An isoleucine on a helix, flanked by glutamates, marked the site where a nanobody was modelled against a CdiI immunity protein domain-containing protein from Gammaproteobacteria. All structures and effects on binding below were computed, not measured, and reflect how a structure predictor judged each interface.

Target sequence: MSEVLDYFFDAYFHQDWRDDYGSSFEAAEDFAKTEPAEAKTHLTSALSGLLEREKLPQDTLNGLGGNFKPESENMEVREWVIKVIEILSTS

Starting nanobody: EVQLVESGGGLVQPGGSLTLSCAASGSIFRLPLMAWYRQAPGKKRELVAGITEGGRTFYMDSVKGRFTISRDNAKNSVYLQMNSLRAEDTAVYYCAALDIISPDDPRFYWGQGTLVTVSS

Numbering runs sequentially along each chain, not by an antibody scheme. Mutated residues always belong to the binder, and the partners they touched belong to the target.

## Mutant 1: L98I/S102D/D104N

In CDR3, Leu98 lay against target Thr44 and Ile85, Ser102 grazed Thr41, and the Asp104 backbone hydrogen-bonded to Thr41. The mutations were predicted to be tolerated, without advantage, so the starting design stayed. The binder shifted, bringing Ile98 onto target Ile82 while Asn104 bonded to Thr41. New contacts may have offset lost ones, such as binder Tyr37 with target Glu86.

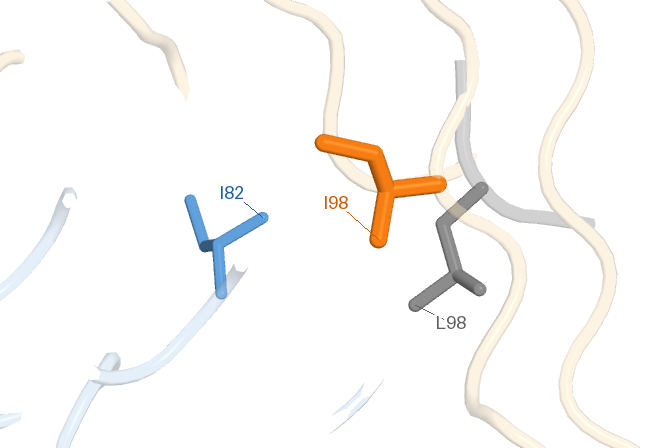
L98I near target Ile82, with the old binder overlaid on the new pose (old side chain gray, new orange, target blue). These views use one predicted model apiece and draw its polar contacts as dashes; the text goes by what most predictions agree on, which may be fewer bonds.

## Mutant 2: L33N/E53M/F58L

Leu33 in CDR1 touched target Leu51 and Ile82; in CDR2, Glu53 brushed Glu52 and Phe58 covered Arg78 and Ile82. A large predicted loss followed, with no reliable placement of the binder. A polar amide and a smaller hydrophobe probably covered the target's nonpolar patch poorly.

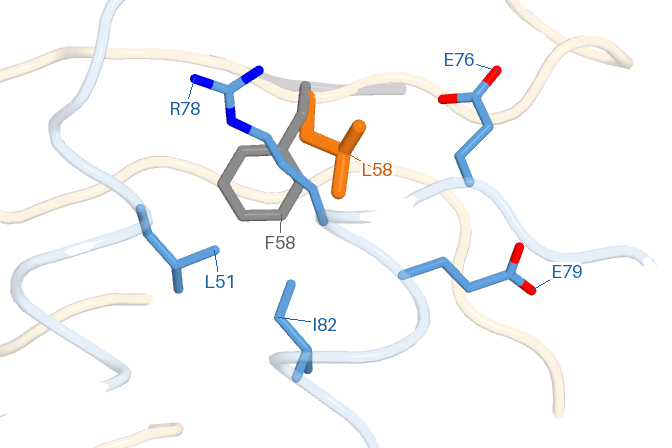
F58L overlaid on the earlier pose, near target Leu51, Arg78 and Ile82.

## Mutant 3: P103S/R107G

The Pro103 backbone bonded to target Thr41, while Arg107 scarcely reached Ser89. The predicted effect was positive, and this became the best design so far. Ser103 had no steady partner and Gly107 made only light contact, but binder Asp105 gained a salt bridge to target Lys40, and binder Pro106 met Ser89. A more flexible CDR3 may have settled more comfortably against the helices.

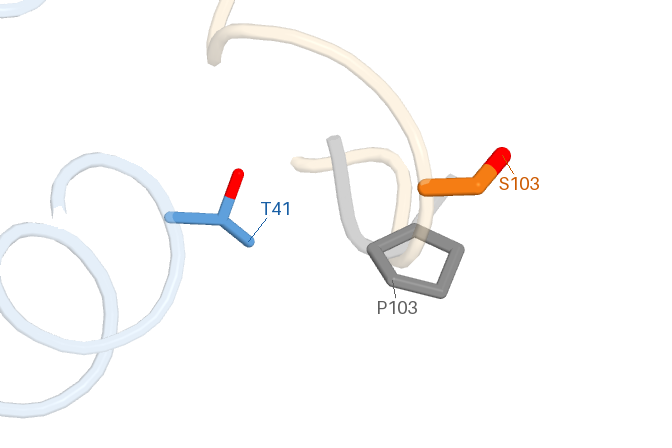
P103S beside target Thr41.

## Mutant 4: L33V/I101H/G107N

Leu33 rested on target Leu51 and Ile82, whereas Ile101 only skimmed Thr41, and Gly107 Ser89 and Thr90. This mutant was expected to be a weaker binder. Val33 merely grazed target Ser48 and Leu51, and neither new CDR3 residue found a lasting partner. Valine is still hydrophobic, but was perhaps too short to reach Ile82.

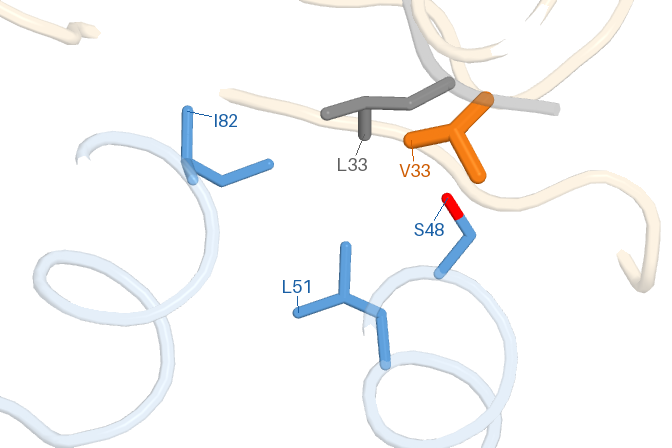
L33V with target Ser48, Leu51 and Ile82.

## Mutant 5: S103P/D105S

Ser103 had no stable contact, while Asp105 paired with target Lys40 and touched Thr90. The predicted effect was neutral, and neither mutation was kept. Ser105 only brushed target Thr41, but binder Pro106 gained contact with Thr41 and binder Phe108 with Ile85. The salt bridge therefore seemed replaceable.

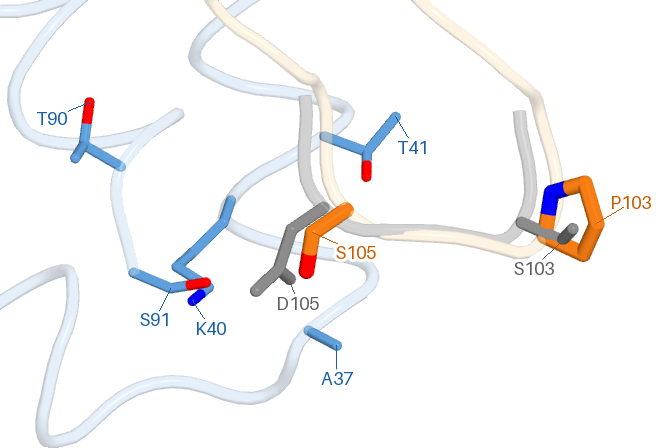
D105S and S103P near target Lys40, Thr41 and Thr90.

## Mutant 6: L33N/D105P

Leu33 sat on target Leu51 and Ile82, and Asp105 on Lys40 and Thr90. The pair was predicted to be severely damaging, and no credible complex emerged. Asn33 again put a polar group where a hydrophobe had fitted, though proline may also have distorted CDR3.

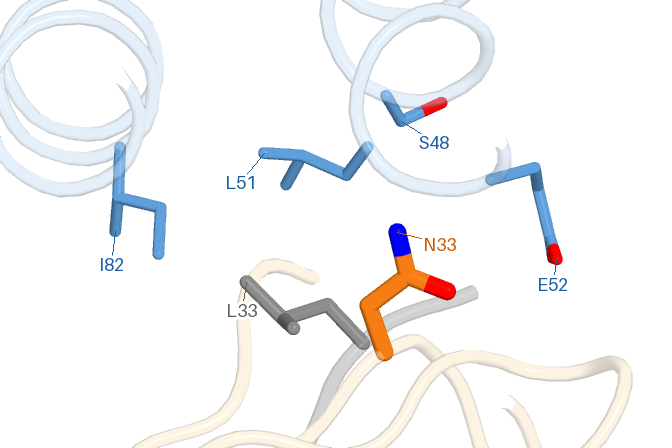
L33N overlaid on the earlier pose, near target Leu51 and Ile82.

## Mutant 7: G54Y/P106S

The Gly54 backbone bonded to target Glu52; Pro106 touched Thr44 and Ser89 and shared a backbone hydrogen bond with Thr90. The result was a predicted gain, and both mutations were carried forward. Tyr54 leaned on target Glu52, Ser106 hydrogen-bonded to Ser89, and binder Asp104 settled against Ala37 and Glu38. Added packing, the new hydroxyl bond or both apparently outweighed losses that included the salt bridge to target Lys40.

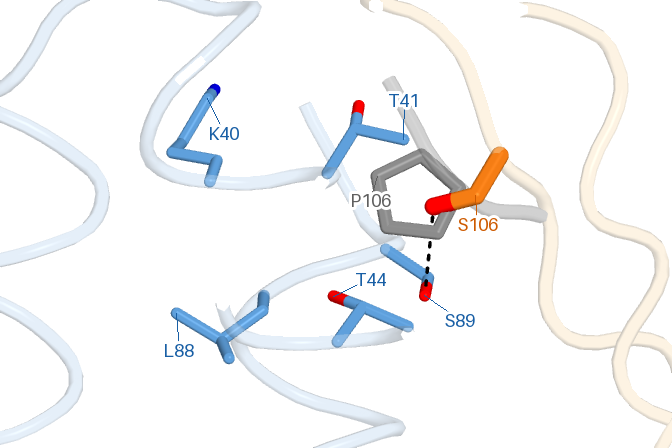
P106S among target Thr41, Thr44 and Ser89.

## Mutant 8: R56L/F108I

Arg56 bonded to the backbone of target Glu52 and lay along Glu52 and Glu54, while Phe108 spanned Ile82, Ile85 and Glu86. The predicted effect was strongly negative, leaving no dependable pose. Leucine cannot donate arginine's side-chain hydrogen bond and isoleucine lacks the broad ring, so either could have been responsible.

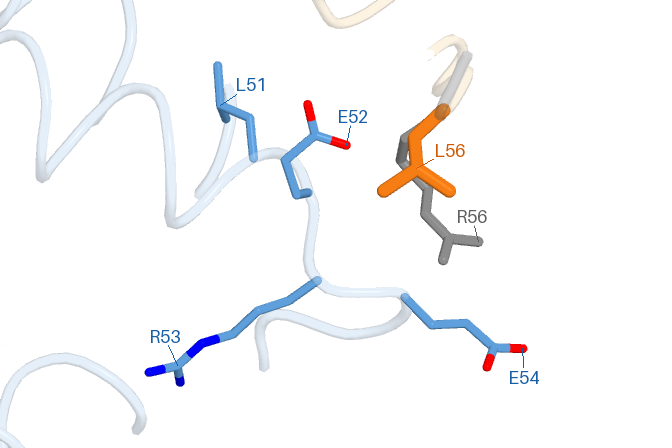
R56L overlaid on the earlier pose, near target Glu52 and Glu54.

## Mutant 9: T52Y/F58E

Thr52 touched target Leu51 and hydrogen-bonded to Glu52, and Phe58 covered Leu51, Arg78 and Ile82. A much weaker binder was expected, and its position was uncertain. Tyrosine may have crowded a snug spot, while glutamate would have brought charge onto nonpolar surface.

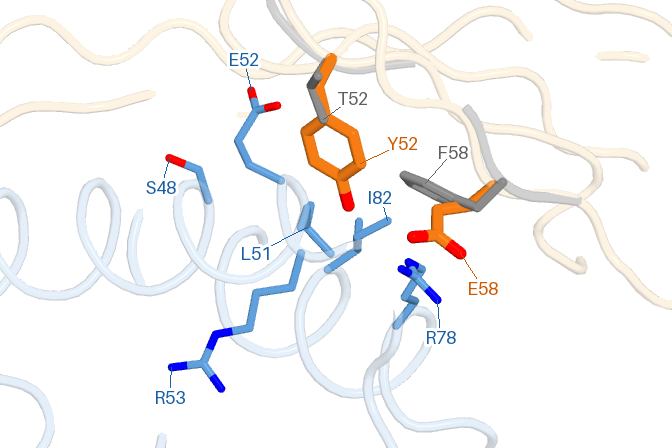
T52Y and F58E overlaid on the earlier pose, near target Leu51, Glu52, Arg78 and Ile82.

## Mutant 10: Y54V/R56N

Tyr54 and Arg56 both lay against target Glu52, with the arginine also bonding to its backbone and touching Glu54. The predicted loss was large, and the binder could not be placed with confidence. Asparagine, although polar, probably lacked arginine's reach; the smaller valine may have contributed.

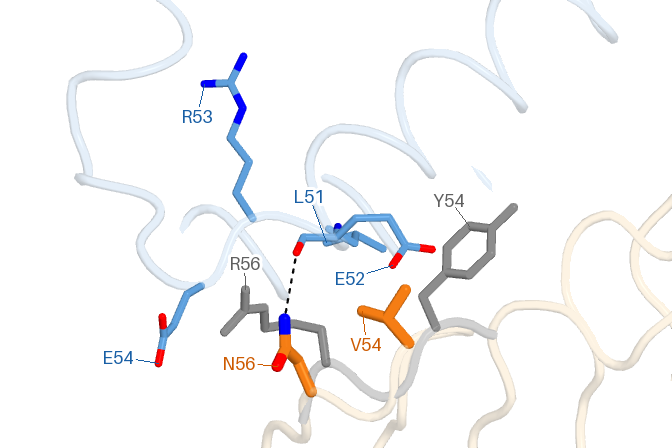
R56N and Y54V near target Glu52, Arg53 and Glu54.

## Mutant 11: Y54K/D99E/D105R

Tyr54 rested on target Glu52, Asp99 had no steady partner, and the Asp105 backbone bonded to Thr41. This mutant was expected to be a stronger binder and became the best design so far. Lys54 and Arg105 kept those contacts, Glu99 stayed unengaged, and binder Asp104 regained its backbone bond to target Thr41. Extra positive charge plausibly suited the acidic target, although no new salt bridge appeared.

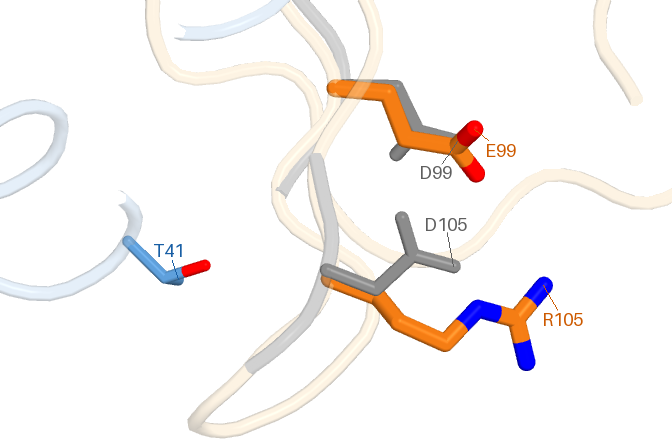
D105R and D99E with target Thr41.

## Mutant 12: R56K/G107P

Arg56 ran along target Glu52, Arg53 and Glu54, bonding to the Glu52 backbone, while Gly107 grazed Ser89. Together the mutations were predicted to be very damaging. Lys56 formed a salt bridge with target Glu54 but lost the backbone bond and sat near the like-charged Arg78. Charge alone may not replace arginine, though proline could also have cost binder Ser106 its bond to Ser89.

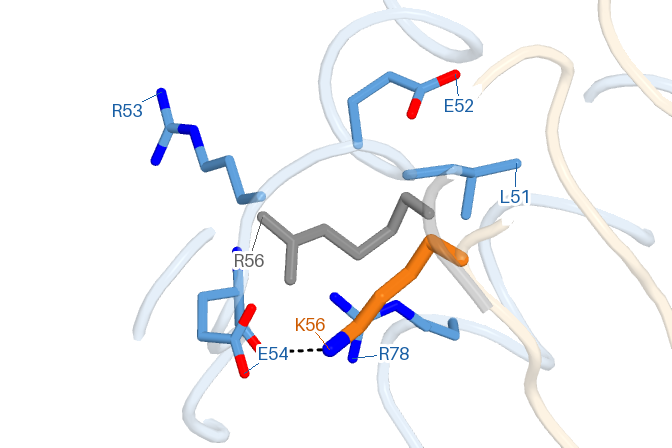
R56K among target Glu52, Glu54 and Arg78.

## Mutant 13: F58I/S102R/R105N

Phe58 contacted target Leu51, Arg78 and Ile82; Ser102 brushed Thr41, to which the Arg105 backbone bonded. The predicted effect was negative. Ile58 no longer reached target Leu51, while Arg102 and Asn105 preserved the earlier contacts. The missing ring may have mattered, as may the hydrogen bonds lost by binder Asp104 and Ser106.

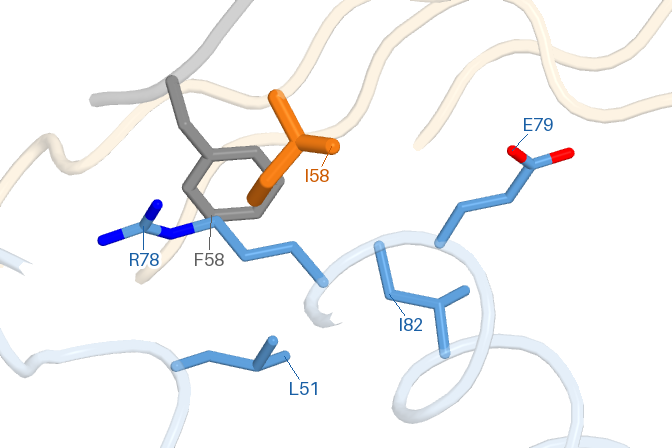
F58I with target Leu51, Arg78 and Ile82.

## Mutant 14: T52N/I100R

Thr52 engaged target Leu51 and Glu52, whereas Ile100 lightly touched Thr41 and Ser45. A steep predicted loss resulted. The binder adopted a different pose, with Asn52 bonding to the backbone of target Ser89 and Arg100 pairing with Glu86. These polar links apparently could not make up for the original fit.

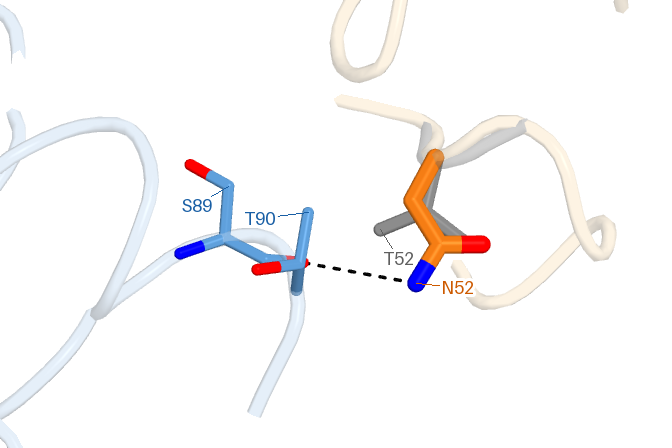
T52N near target Ser89 and Thr90, with the old binder overlaid on the new pose.

## Mutant 15: R105D/G107R/F108R

The Arg105 backbone bonded to target Thr41, Gly107 skimmed Ser89, and Phe108 covered Ile82, Ile85 and Glu86. This combination was expected to be a far weaker binder. Arg108 made a salt bridge with target Glu86 but left both isoleucines, and Asp105 and Arg107 had no steady partners. Lost hydrophobic cover and a loosened CDR3 were both plausible causes.

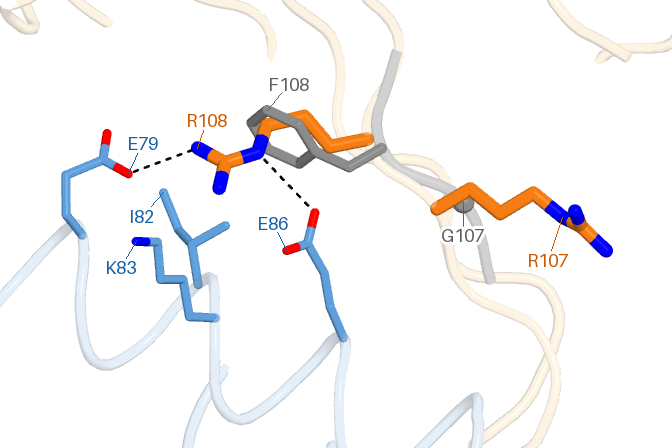
F108R and G107R near target Ile82 and Glu86, with the old binder overlaid on the new pose.

## Mutant 16: E53R/S103P/R105D

Glu53 grazed target Glu52, Ser103 skimmed Glu38, Thr41 and His42, and the Arg105 backbone bonded to Thr41. The predicted effect was sharply negative. Arg53 and Pro103 remained peripheral, but Asp105 disengaged and binder Asp104 lost target Ala37, Glu38 and Thr41. The resemblance to the previous mutant suggested that aspartate at 105 disfavored this loop arrangement, though it was never tested alone.

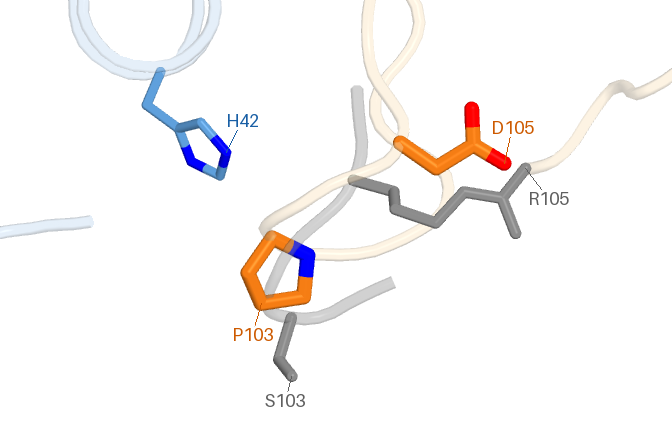
S103P and R105D near target His42, with the old binder overlaid on the new pose.

## Mutant 17: F58H/S102G

Phe58 lay over target Leu51, Arg78 and Ile82, and Ser102 just reached Thr41. The mutations were predicted to be damaging. In a shifted pose, His58 touched target Arg78 and Glu79, Gly102 had no stable contact, and binder residues 104 and 105 lost contacts. The more polar ring probably suited the leucine and isoleucine less well.

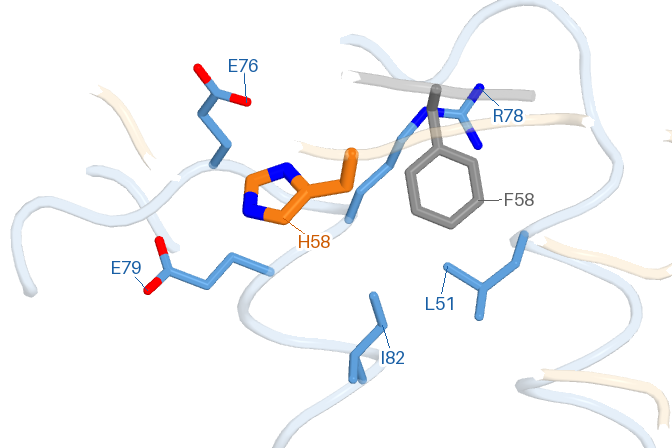
F58H among target Leu51, Arg78, Glu79 and Ile82.

## Mutant 18: E53H/L98Q/F108S

Glu53 brushed target Glu52, Leu98 touched Thr44 and Ile85, and Phe108 spanned Ile82, Ile85 and Glu86. The outcome was a heavy predicted loss, with no trustworthy pose. Making both partners of target Ile85 polar likely removed important hydrophobic packing.

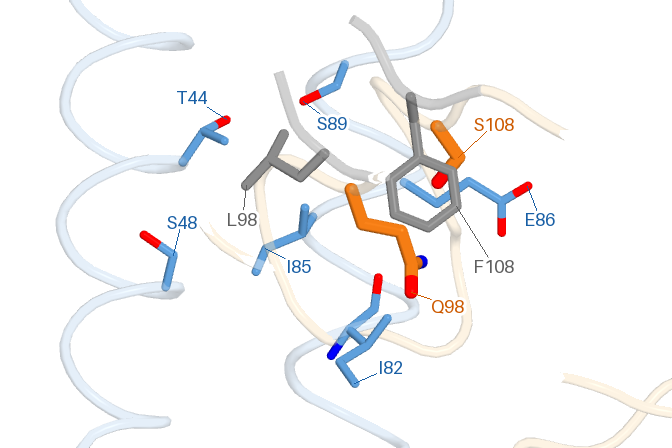
F108S and L98Q overlaid on the earlier pose, near target Thr44, Ile82, Ile85 and Glu86.

## The final design

Mutant 11 was the best overall and was expected to be a much stronger binder than the start. It carried G54K/D99E/P103S/D105R/P106S/R107G, accumulated through mutants 3, 7 and 11.

Final sequence: EVQLVESGGGLVQPGGSLTLSCAASGSIFRLPLMAWYRQAPGKKRELVAGITEKGRTFYMDSVKGRFTISRDNAKNSVYLQMNSLRAEDTAVYYCAALEIISSDRSGFYWGQGTLVTVSS

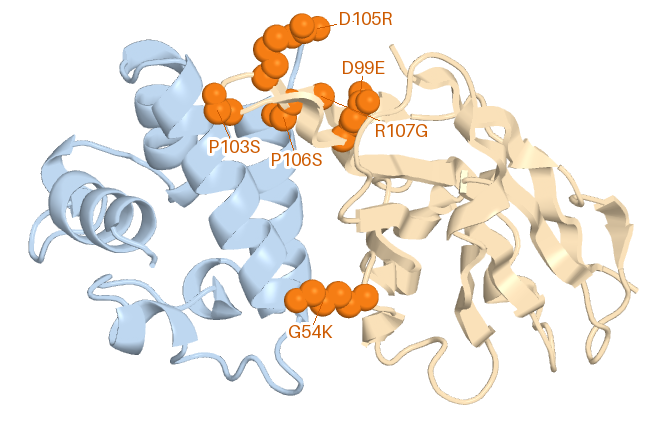
The final complex, with the target pale blue, the binder pale orange and side chains differing from the start as orange spheres.

## What the target wants

The predictions favored hydrophobic cover over target Leu51, Ile82 and Ile85, supplied by binder Leu33, Leu47, Phe58, Leu98 and Phe108. Isoleucine was tolerated at 98, but every mutant with a smaller or more polar residue at 33, 58 or 108 fared worse. Because mutations came in groups, these individual preferences remain inferences.

Around target Glu52, the favored binder had a compact Thr52 and a long, hydrogen-bonding Arg56, with room for tyrosine or lysine at 54. In CDR3, it bonded to target Thr41 through the backbone of residues 104 and 105, and to Ser89 through Ser106. Added positive charge at 54 and 105 accompanied a predicted gain. The predictions argued against replacing binder Thr52 or Arg56, returning aspartate to 105, or trading hydrophobic packing for a salt bridge.